The target is ADP-ribosyl cyclase/cyclic ADP-ribose hydrolase from Vitis.

Target sequence: MASSSTLKASSSTSNCDGYNYHVFLSFRGEDTRQTFTGHLYANLVARGIHTFRDDEELEKGGDIASDLSRAIEESKIFIIIFSKHYADSKWCLNELVKIIDCMTEKKSVVLPVFYHVEPTDVRNQGGSFKDAFLEHAKDADQEKKKKIETWKNALKIAANLSGFHLQNQ

Starting nanobody, numbered sequentially along the chain: QVQLVEYGGGSVQAGGYLRLSCVASGSILSILRAGWYRQAPGKERELVASIRFSGRIYYADSVKGRFTISRDNAKNTVYLQMNSLKPEDTAVYYCAAIILSPGIPEYWGQGTQVTVSS

Predicted starting complex, target first:
């Protein structure tokens, strides 16, 4: 059955196949909302591709926890847009951990995009990623230190997947 | 080039306990998911417990409250603590893990026998 989504409706209900999203965008709004990610989102939507845009700034004000969990569980493709300030955001890092869980549970496709950042800096927490983790580590207790290690490992995993580097096309 | 080896199987009386270990060796970048499966003679292999990258855990209903899965990432080791063992827990226990290498292949151990006698 074809998707029942219409151009006029803000989808607040599941369609009849129990499927809401083809693509999930994970990104740091500060870096790319108005540029790369904004254009990517608009083009996907214009092509009728059901796309979730997880924008931390927009989600702070709503009942979003169950919507986010559902969006992750129901997406076929995750596009992770790594940018200069991505790892500054605990929201982005926690989300990445959930995406990795989903990847191994559902064999979802995860596509890293390295937007003006080096894949090696993401993989090894260099450059701006190093600065982010120095900040996260300040006054960290044992629980936070474990979370930081999980975040670093999540970045390493994502950076070892096949993806796109937008400096060297 | 990754190998999984199970340790800790054996024979015990009902009500006893065993601790299984699964040691991953080789070029291991990260363990993305690990689990314990079992297969009794004449039955299909079943998932007993698993642990996700985030640390979220699953248990089969038949072992909830009696078995505990855990991991030690520094040692690339996954454990299954089996308490209050019953004869119906008798099976070959297998470790399986999804481990980061080029791709995300799944690896399986050779299995270890657990026998619980009345």
């Amino acid at each position: 059955m074809a998707s029942s989504s219409t151009l006029k409706a803000s989808s607040s209900t599941s369609n009849c196949d129990g499927y809401n999203y083809h693509v999930f965008l994970s990104f740091r709004g500060e870096d790319t909302r108005q540029t790369f990610t904004g254009h990517l989102y608009a083009n996907l939507v214009a092509r009728g591709i059901h796309t979730f845009r997880d924008d931390e700034e927009l989600e702070k004000g709503g009942d979003i926890a169950s919507d986010l969990s559902r969006a992750i569980e129901e997406s076929k493709i995750f596009i992770i847009i790594f940018s200069k300030h991505y790892a500054d955001s605990k929201w982005c890092l926690n989300e990445l951990v959930k995406i990795i869980d989903c990847m191994t549970e559902k064999k979802s496709v995860v596509l890293p995009v390295f937007y003006h950042v080096e894949p090696t800096d993401v993989r090894n927490q260099g450059g701006s990623f190093k600065d982010a983790f120095l900040e996260h580590a300040k006054d960290a207790d044992q629980e936070k230190k474990k979370k930081i290690e999980t975040w670093k490992n999540a970045l390493k995993i994502a950076a070892n997947l096949s993806g796109f580097h937008l400096q060297n096309q | 080039q990754v190998q999984l080896v199970e340790y800790g199987g054996g024979s015990v009386q009902a009500g006893g306990y065993l601790r299984l270990s699964c040691v991953a060796s080789g070029s291991i970048l990260s363990i993305l998911r690990a689990g314990w499966y079992r297969q009794a003679p004449g039955k299909e292999r079943e998932l007993v417990a698993s642990i996700r990258f985030s640390g979220r855990i699953y248990y089969a209903d038949s072992v909830k409250g009696r078995f505990t899965i855990s991991r030690d990432n520094a040692k690339n080791t996954v454990y299954l603590q089996m308490n209050s063992l019953k004869p119906e827990d008798t099976a070959v226990y297998y470790c399986a893990a999804i481990i980061l290498s080029p791709g995300i292949p799944e690896y399986w151990g050779q299995g270890t026998q657990v026998t619980v006698s009345s």

Every structure and outcome here is a computed prediction, not a laboratory measurement.

## Mutant 1

Problem: Is predicted binding impaired by E106D in the binder's CDR3?

Solution: Yes, impaired. E106 has no stable contact, while D106 forms a salt bridge with the target's K107. Binder R52 stops resting against target E105, but the contacts do not clearly explain the loss. The starting design remains the running best.

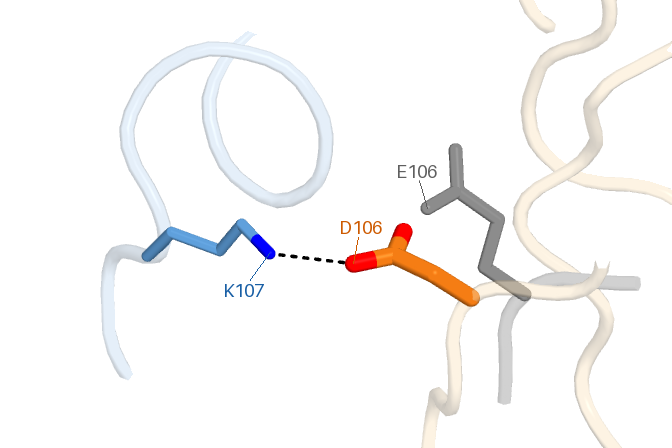
E106D near target K107, with the old side chain gray, the new one orange and target residues blue. These views use one predicted model apiece and draw its polar contacts as dashes; the text goes by what most predictions agree on, which may be fewer bonds.

## Mutant 2

Problem: Would L29M+L32P+F53H help or hurt the predicted interaction?

Solution: Hurt, badly. In the running best, CDR1's L29 makes a backbone hydrogen bond to target K156, and L32 lies against target T104 and I157. CDR2's F53 sits among the target's helical residues V97, I100, T150, N153, A154 and I157. The mutant cannot be placed reliably, perhaps because it gives up hydrophobic contact.

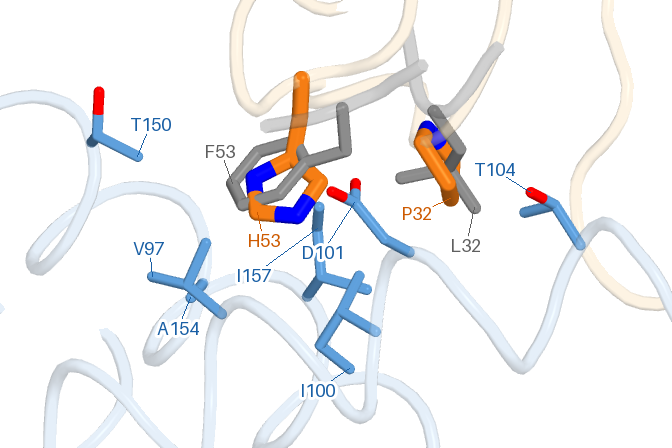
F53H and L32P with target V97, I100, T104 and I157.

## Mutant 3

Problem: Is modelled complex formation favoured or disfavoured by L29F+R33T in CDR1?

Solution: Disfavoured. F29 only grazes target K156. R33 makes a salt bridge to target E105, whereas the short, neutral T33 hydrogen-bonds to target T104 and meets target L7 as the binder shifts. Losing the charge pair may contribute.

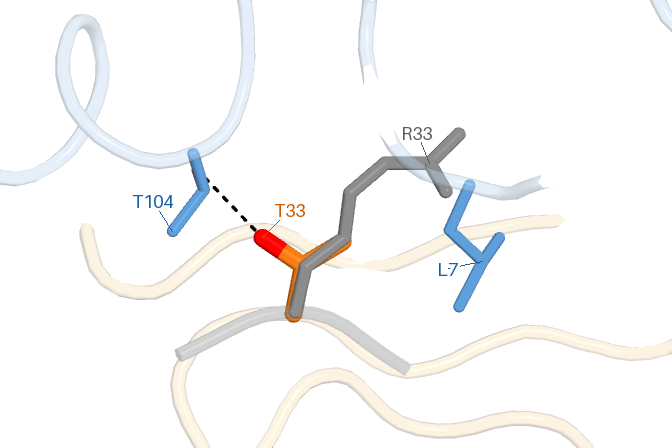
R33T with target L7 and T104, the old binder overlaid on the new pose.

## Mutant 4

Problem: Would S30P+S54G+I98V tighten or loosen the predicted grip?

Solution: Loosen it. P30 adds target N153 to serine's contact with I157, and CDR3's V98 still touches target T104. G54 keeps the backbone hydrogen bond to target D101 but lacks the hydroxyl for serine's side-chain bond, a possible cost.

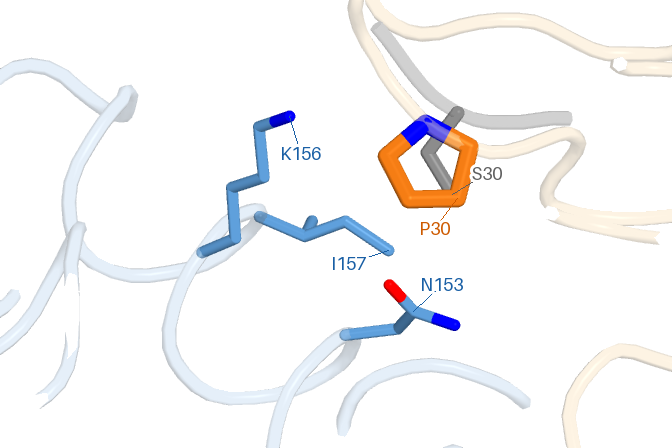
S30P with target N153, K156 and I157.

## Mutant 5

Problem: How is predicted binding affected by L32R in CDR1?

Solution: Very negatively. Leucine nestles against target T104 and I157, but with arginine no dependable binding position emerges. This lone mutation suggests that a long, charged side chain suits that largely nonpolar spot poorly.

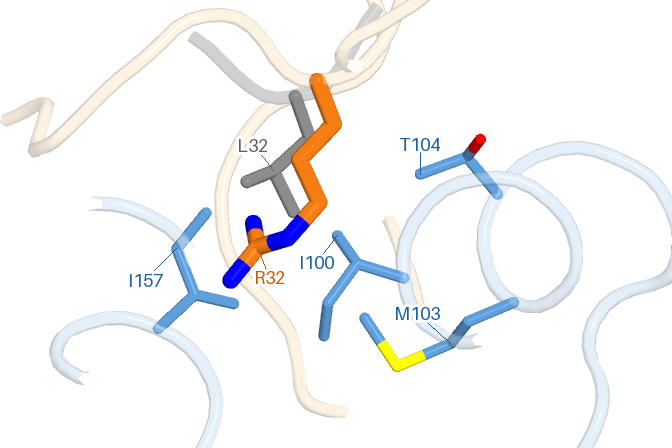
L32R with target I100, M103, T104 and I157.

## Mutant 6

Problem: What is the net effect on predicted binding when the running best gains R52L+I104L?

Solution: A net gain. L52 stays against target D101 but gives up arginine's salt bridge to target E105. Binder R33 loses its bridge too, and binder R56 takes over. In CDR3, L104 settles against target M103, which isoleucine only brushes. That hydrophobic fit may help, though neither mutation is tested alone. This becomes the running best.

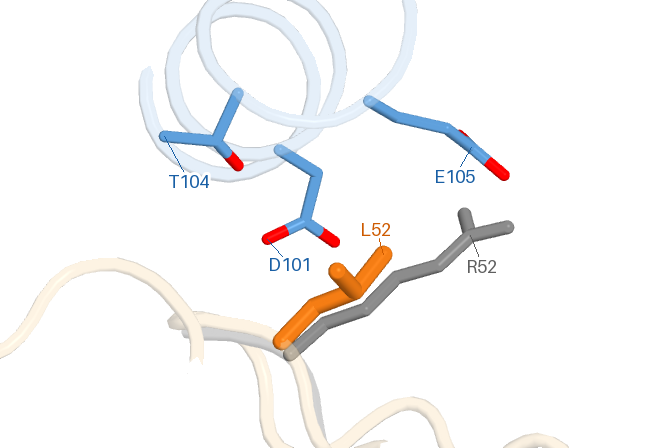
R52L with target D101, T104 and E105.

## Mutant 7

Problem: Is predicted binding impaired by R56S in CDR2?

Solution: No, it's about preserved. S56 hardly reaches target D101 and loses the salt bridge to target E105, but binder R33 resumes that pairing. E105 apparently accepts different positive partners. The running best keeps R56.

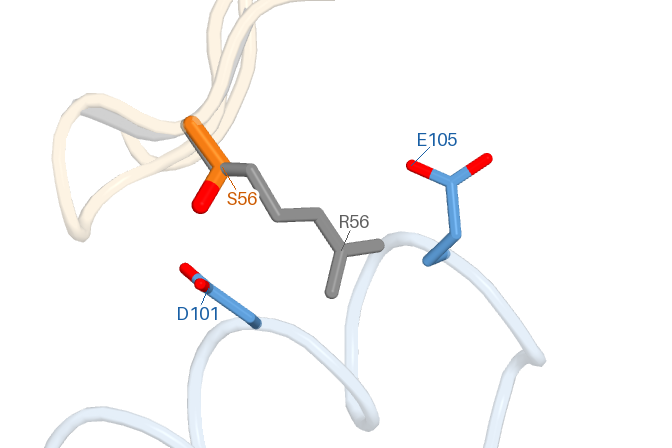
R56S with target D101 and E105.

## Mutant 8

Problem: Would R33K in CDR1 help or hurt the predicted interaction?

Solution: Help. R33 contacts only target T104, while K33 also lies along target E105 and takes over its salt bridge from binder R56. Binder L52 now touches E105 as well. The slimmer lysine may fit better beside this acid. R33K is carried forward.

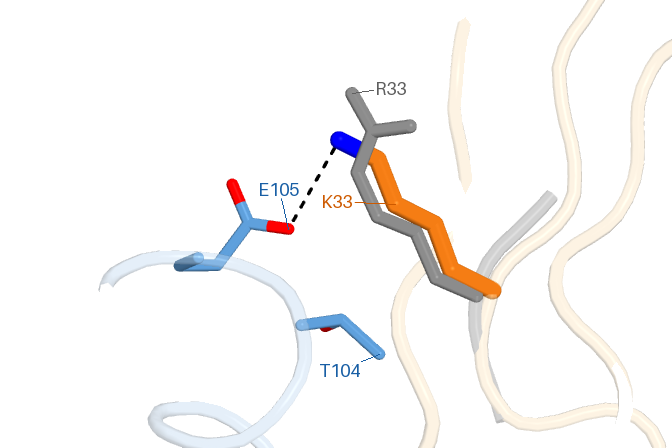
R33K with target T104 and E105.

## Mutant 9

Problem: Is modelled complex formation favoured or disfavoured by L32Y+L52W?

Solution: Strongly disfavoured. Y32 hydrogen-bonds to target T104 and the I100 backbone, but loses leucine's contact with I157. W52 keeps target D101 and loses E105. Binder S30 and K33 also lose close contacts, so the bulky rings may crowd their neighbours.

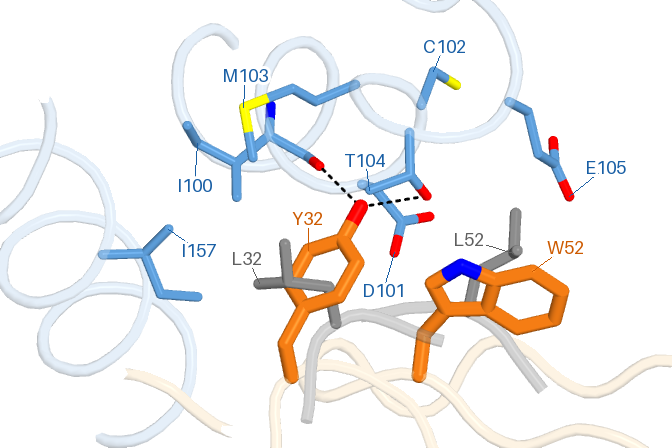
L32Y and L52W with target I100, D101, T104, E105 and I157.

## Mutant 10

Problem: Would K33N+L52R+S54I tighten or loosen the predicted grip?

Solution: Loosen it greatly. N33 trades the salt bridge with target E105 for a hydrogen bond to the target's L7 backbone. R52 pairs with target D101 and E105, while I54 replaces hydrogen bonds to D101 with nonpolar contact. The binder moves and its F53 loses contacts, which the new salt bridges apparently cannot offset.

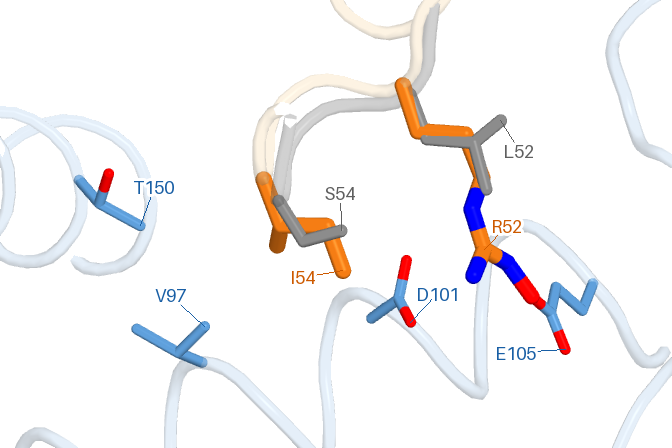
L52R and S54I with target V97, D101 and E105, the old binder overlaid on the new pose.

## Mutant 11

Problem: How is predicted binding affected by L32V+F53D?

Solution: Very negatively, with no trustworthy placement. Valine has less reach toward target I157, and aspartate puts a negative charge where phenylalanine meets hydrophobic residues, near target D101. Either could be responsible.

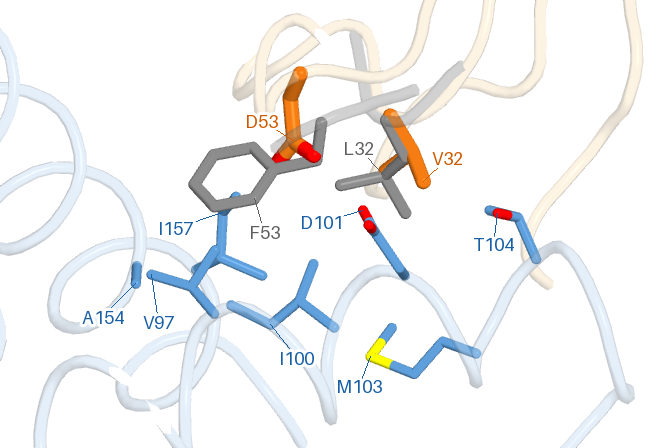
F53D and L32V with target V97, I100, D101 and I157, the mutant overlaid on the earlier pose.

## Mutant 12

Problem: What is the net effect of L29I in CDR1 on predicted binding?

Solution: Essentially none. L29 rests against target N160, and I29 keeps that contact while adding side-chain contact and a backbone hydrogen bond with target K156. Either aliphatic residue seems adequate. The running best keeps L29.

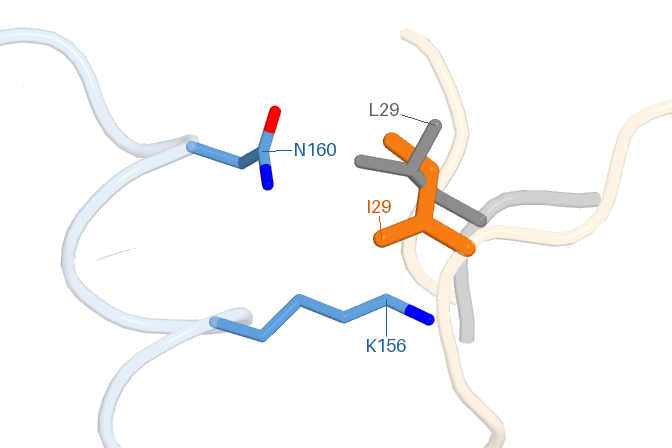
L29I with target K156 and N160.

## Mutant 13

Problem: Is predicted binding impaired by S30V+R56Y?

Solution: Yes, severely. V30 touches target I157 just as serine does, and Y56 has no lasting contact where arginine only skims target D101. These small contact changes do not explain so large a loss.

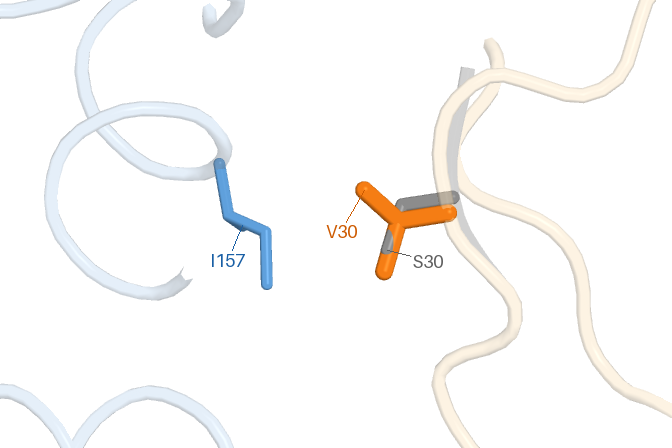
S30V with target I157.

## Mutant 14

Problem: Would L32N+I98Y+L100I help or hurt the predicted interaction?

Solution: Hurt, considerably. Polar N32 hydrogen-bonds to target T104 but leaves I157. Y98 exchanges target T104 for K107, while binder I100, like the leucine before it, touches target I157. Binder F53 and S54 lose backbone bonds to target D101. Reduced hydrophobic cover at position 32 is one plausible cause.

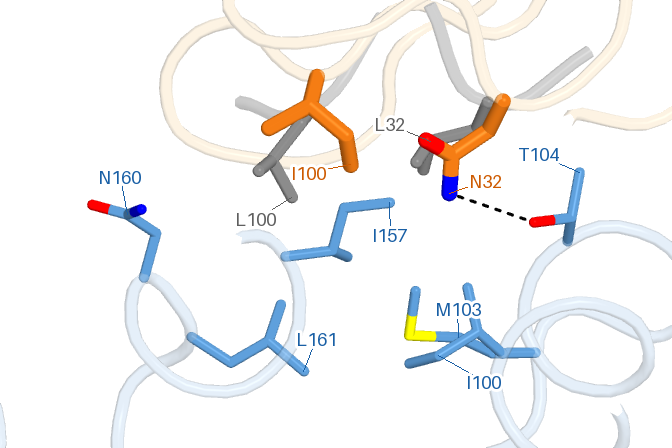
L32N and L100I with target T104, I157 and N160.

## Mutant 15

Problem: Is modelled complex formation favoured or disfavoured by L29Q+L52N?

Solution: Disfavoured. Q29 makes only glancing contact with target K156 and N160. N52 offers target E105 a hydrogen bond in place of leucine's close fit against D101 and E105, and the binder repositions. The polar amides may repay too little of the lost packing.

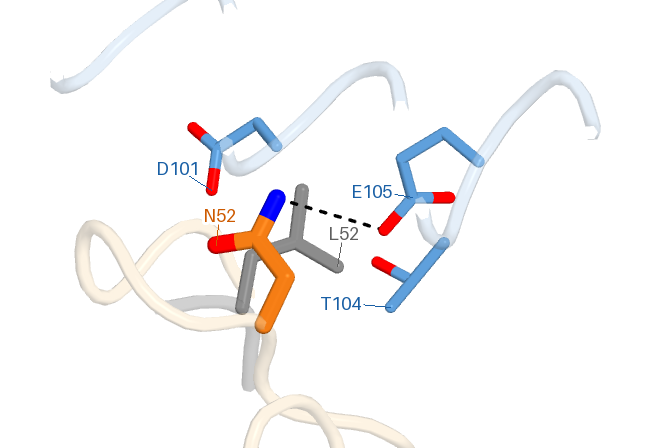
L52N with target D101, T104 and E105.

## Mutant 16

Problem: Would L32Y+K33M in CDR1 tighten or loosen the predicted grip?

Solution: Loosen it sharply, leaving no credible binding position. Tyrosine brings bulk to leucine's spot by target T104 and I157, and neutral methionine cannot reproduce lysine's salt bridge to target E105. Both may contribute.

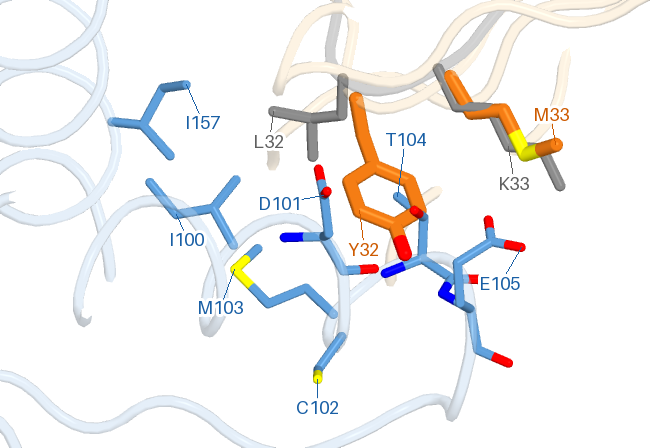
L32Y and K33M with target T104, E105 and I157, the mutant overlaid on the earlier pose.

## Mutant 17

Problem: How is predicted binding affected by S30M+Y58K+E106D?

Solution: Positively. S30 touches only target I157, while the longer M30 spans N153, K156 and I157. In CDR2, K58 makes a salt bridge to target E105 where tyrosine has no stable contact. D106, unfavourable alone in mutant 1, has no steady partner here. The new contacts plausibly outweigh the backbone bonds that binder F53 and S54 lose to target D101, though their shares cannot be separated. This becomes the running best.

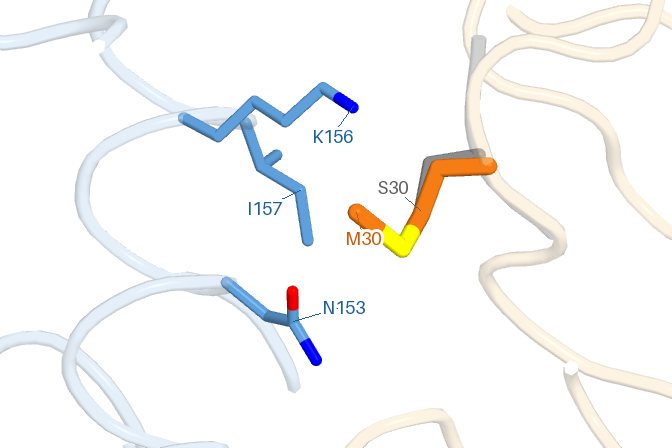
S30M with target N153, K156 and I157.

## What the predictions favour

The best design overall carries S30M+R33K+R52L+Y58K+I104L+E106D. Its interface is modelled confidently, and it is predicted to bind far better than the start.

Final sequence: QVQLVEYGGGSVQAGGYLRLSCVASGSILMILKAGWYRQAPGKERELVASILFSGRIKYADSVKGRFTISRDNAKNTVYLQMNSLKPEDTAVYYCAAIILSPGLPDYWGQGTQVTVSS

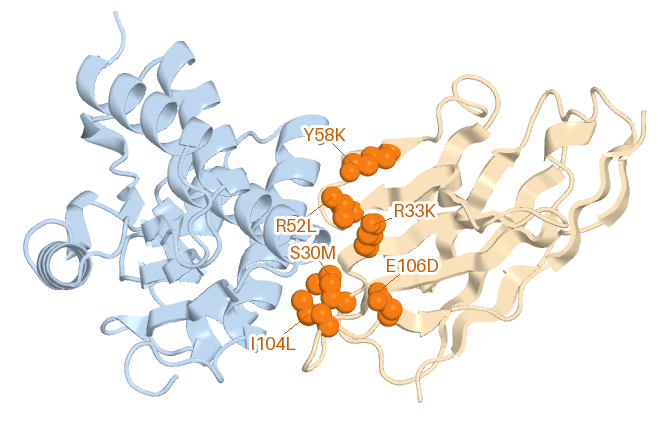
The final complex, with the target pale blue, the binder pale orange and side chains that differ from the start as orange spheres.

The predictions favour a hydrophobic core against the target's helices: binder F53 among target V97, I100, A154 and I157, and binder L32 against target T104 and I157. Around it, the best design uses flexible or aliphatic side chains, with M30 and L100 on target I157, L29 by target K156 and N160, and L104 on target M103. Isoleucine serves about equally at position 29.

For the target's acidic edge, the predictions favour lysine over arginine at binder position 33, paired with E105. In the best design, binder K58 joins that pairing, L52 lies alongside, and S54 hydrogen-bonds to target D101.

Avoid replacing binder L32 or F53: every mutant that does so fares far worse in the predictions, although only L32R is tested alone. Mutants that remove the positive charge at 33 or the serine at 54 also lose, always alongside other mutations. An added salt bridge or hydrogen bond does not by itself promise a predicted gain, especially when hydrophobic contact is lost with it.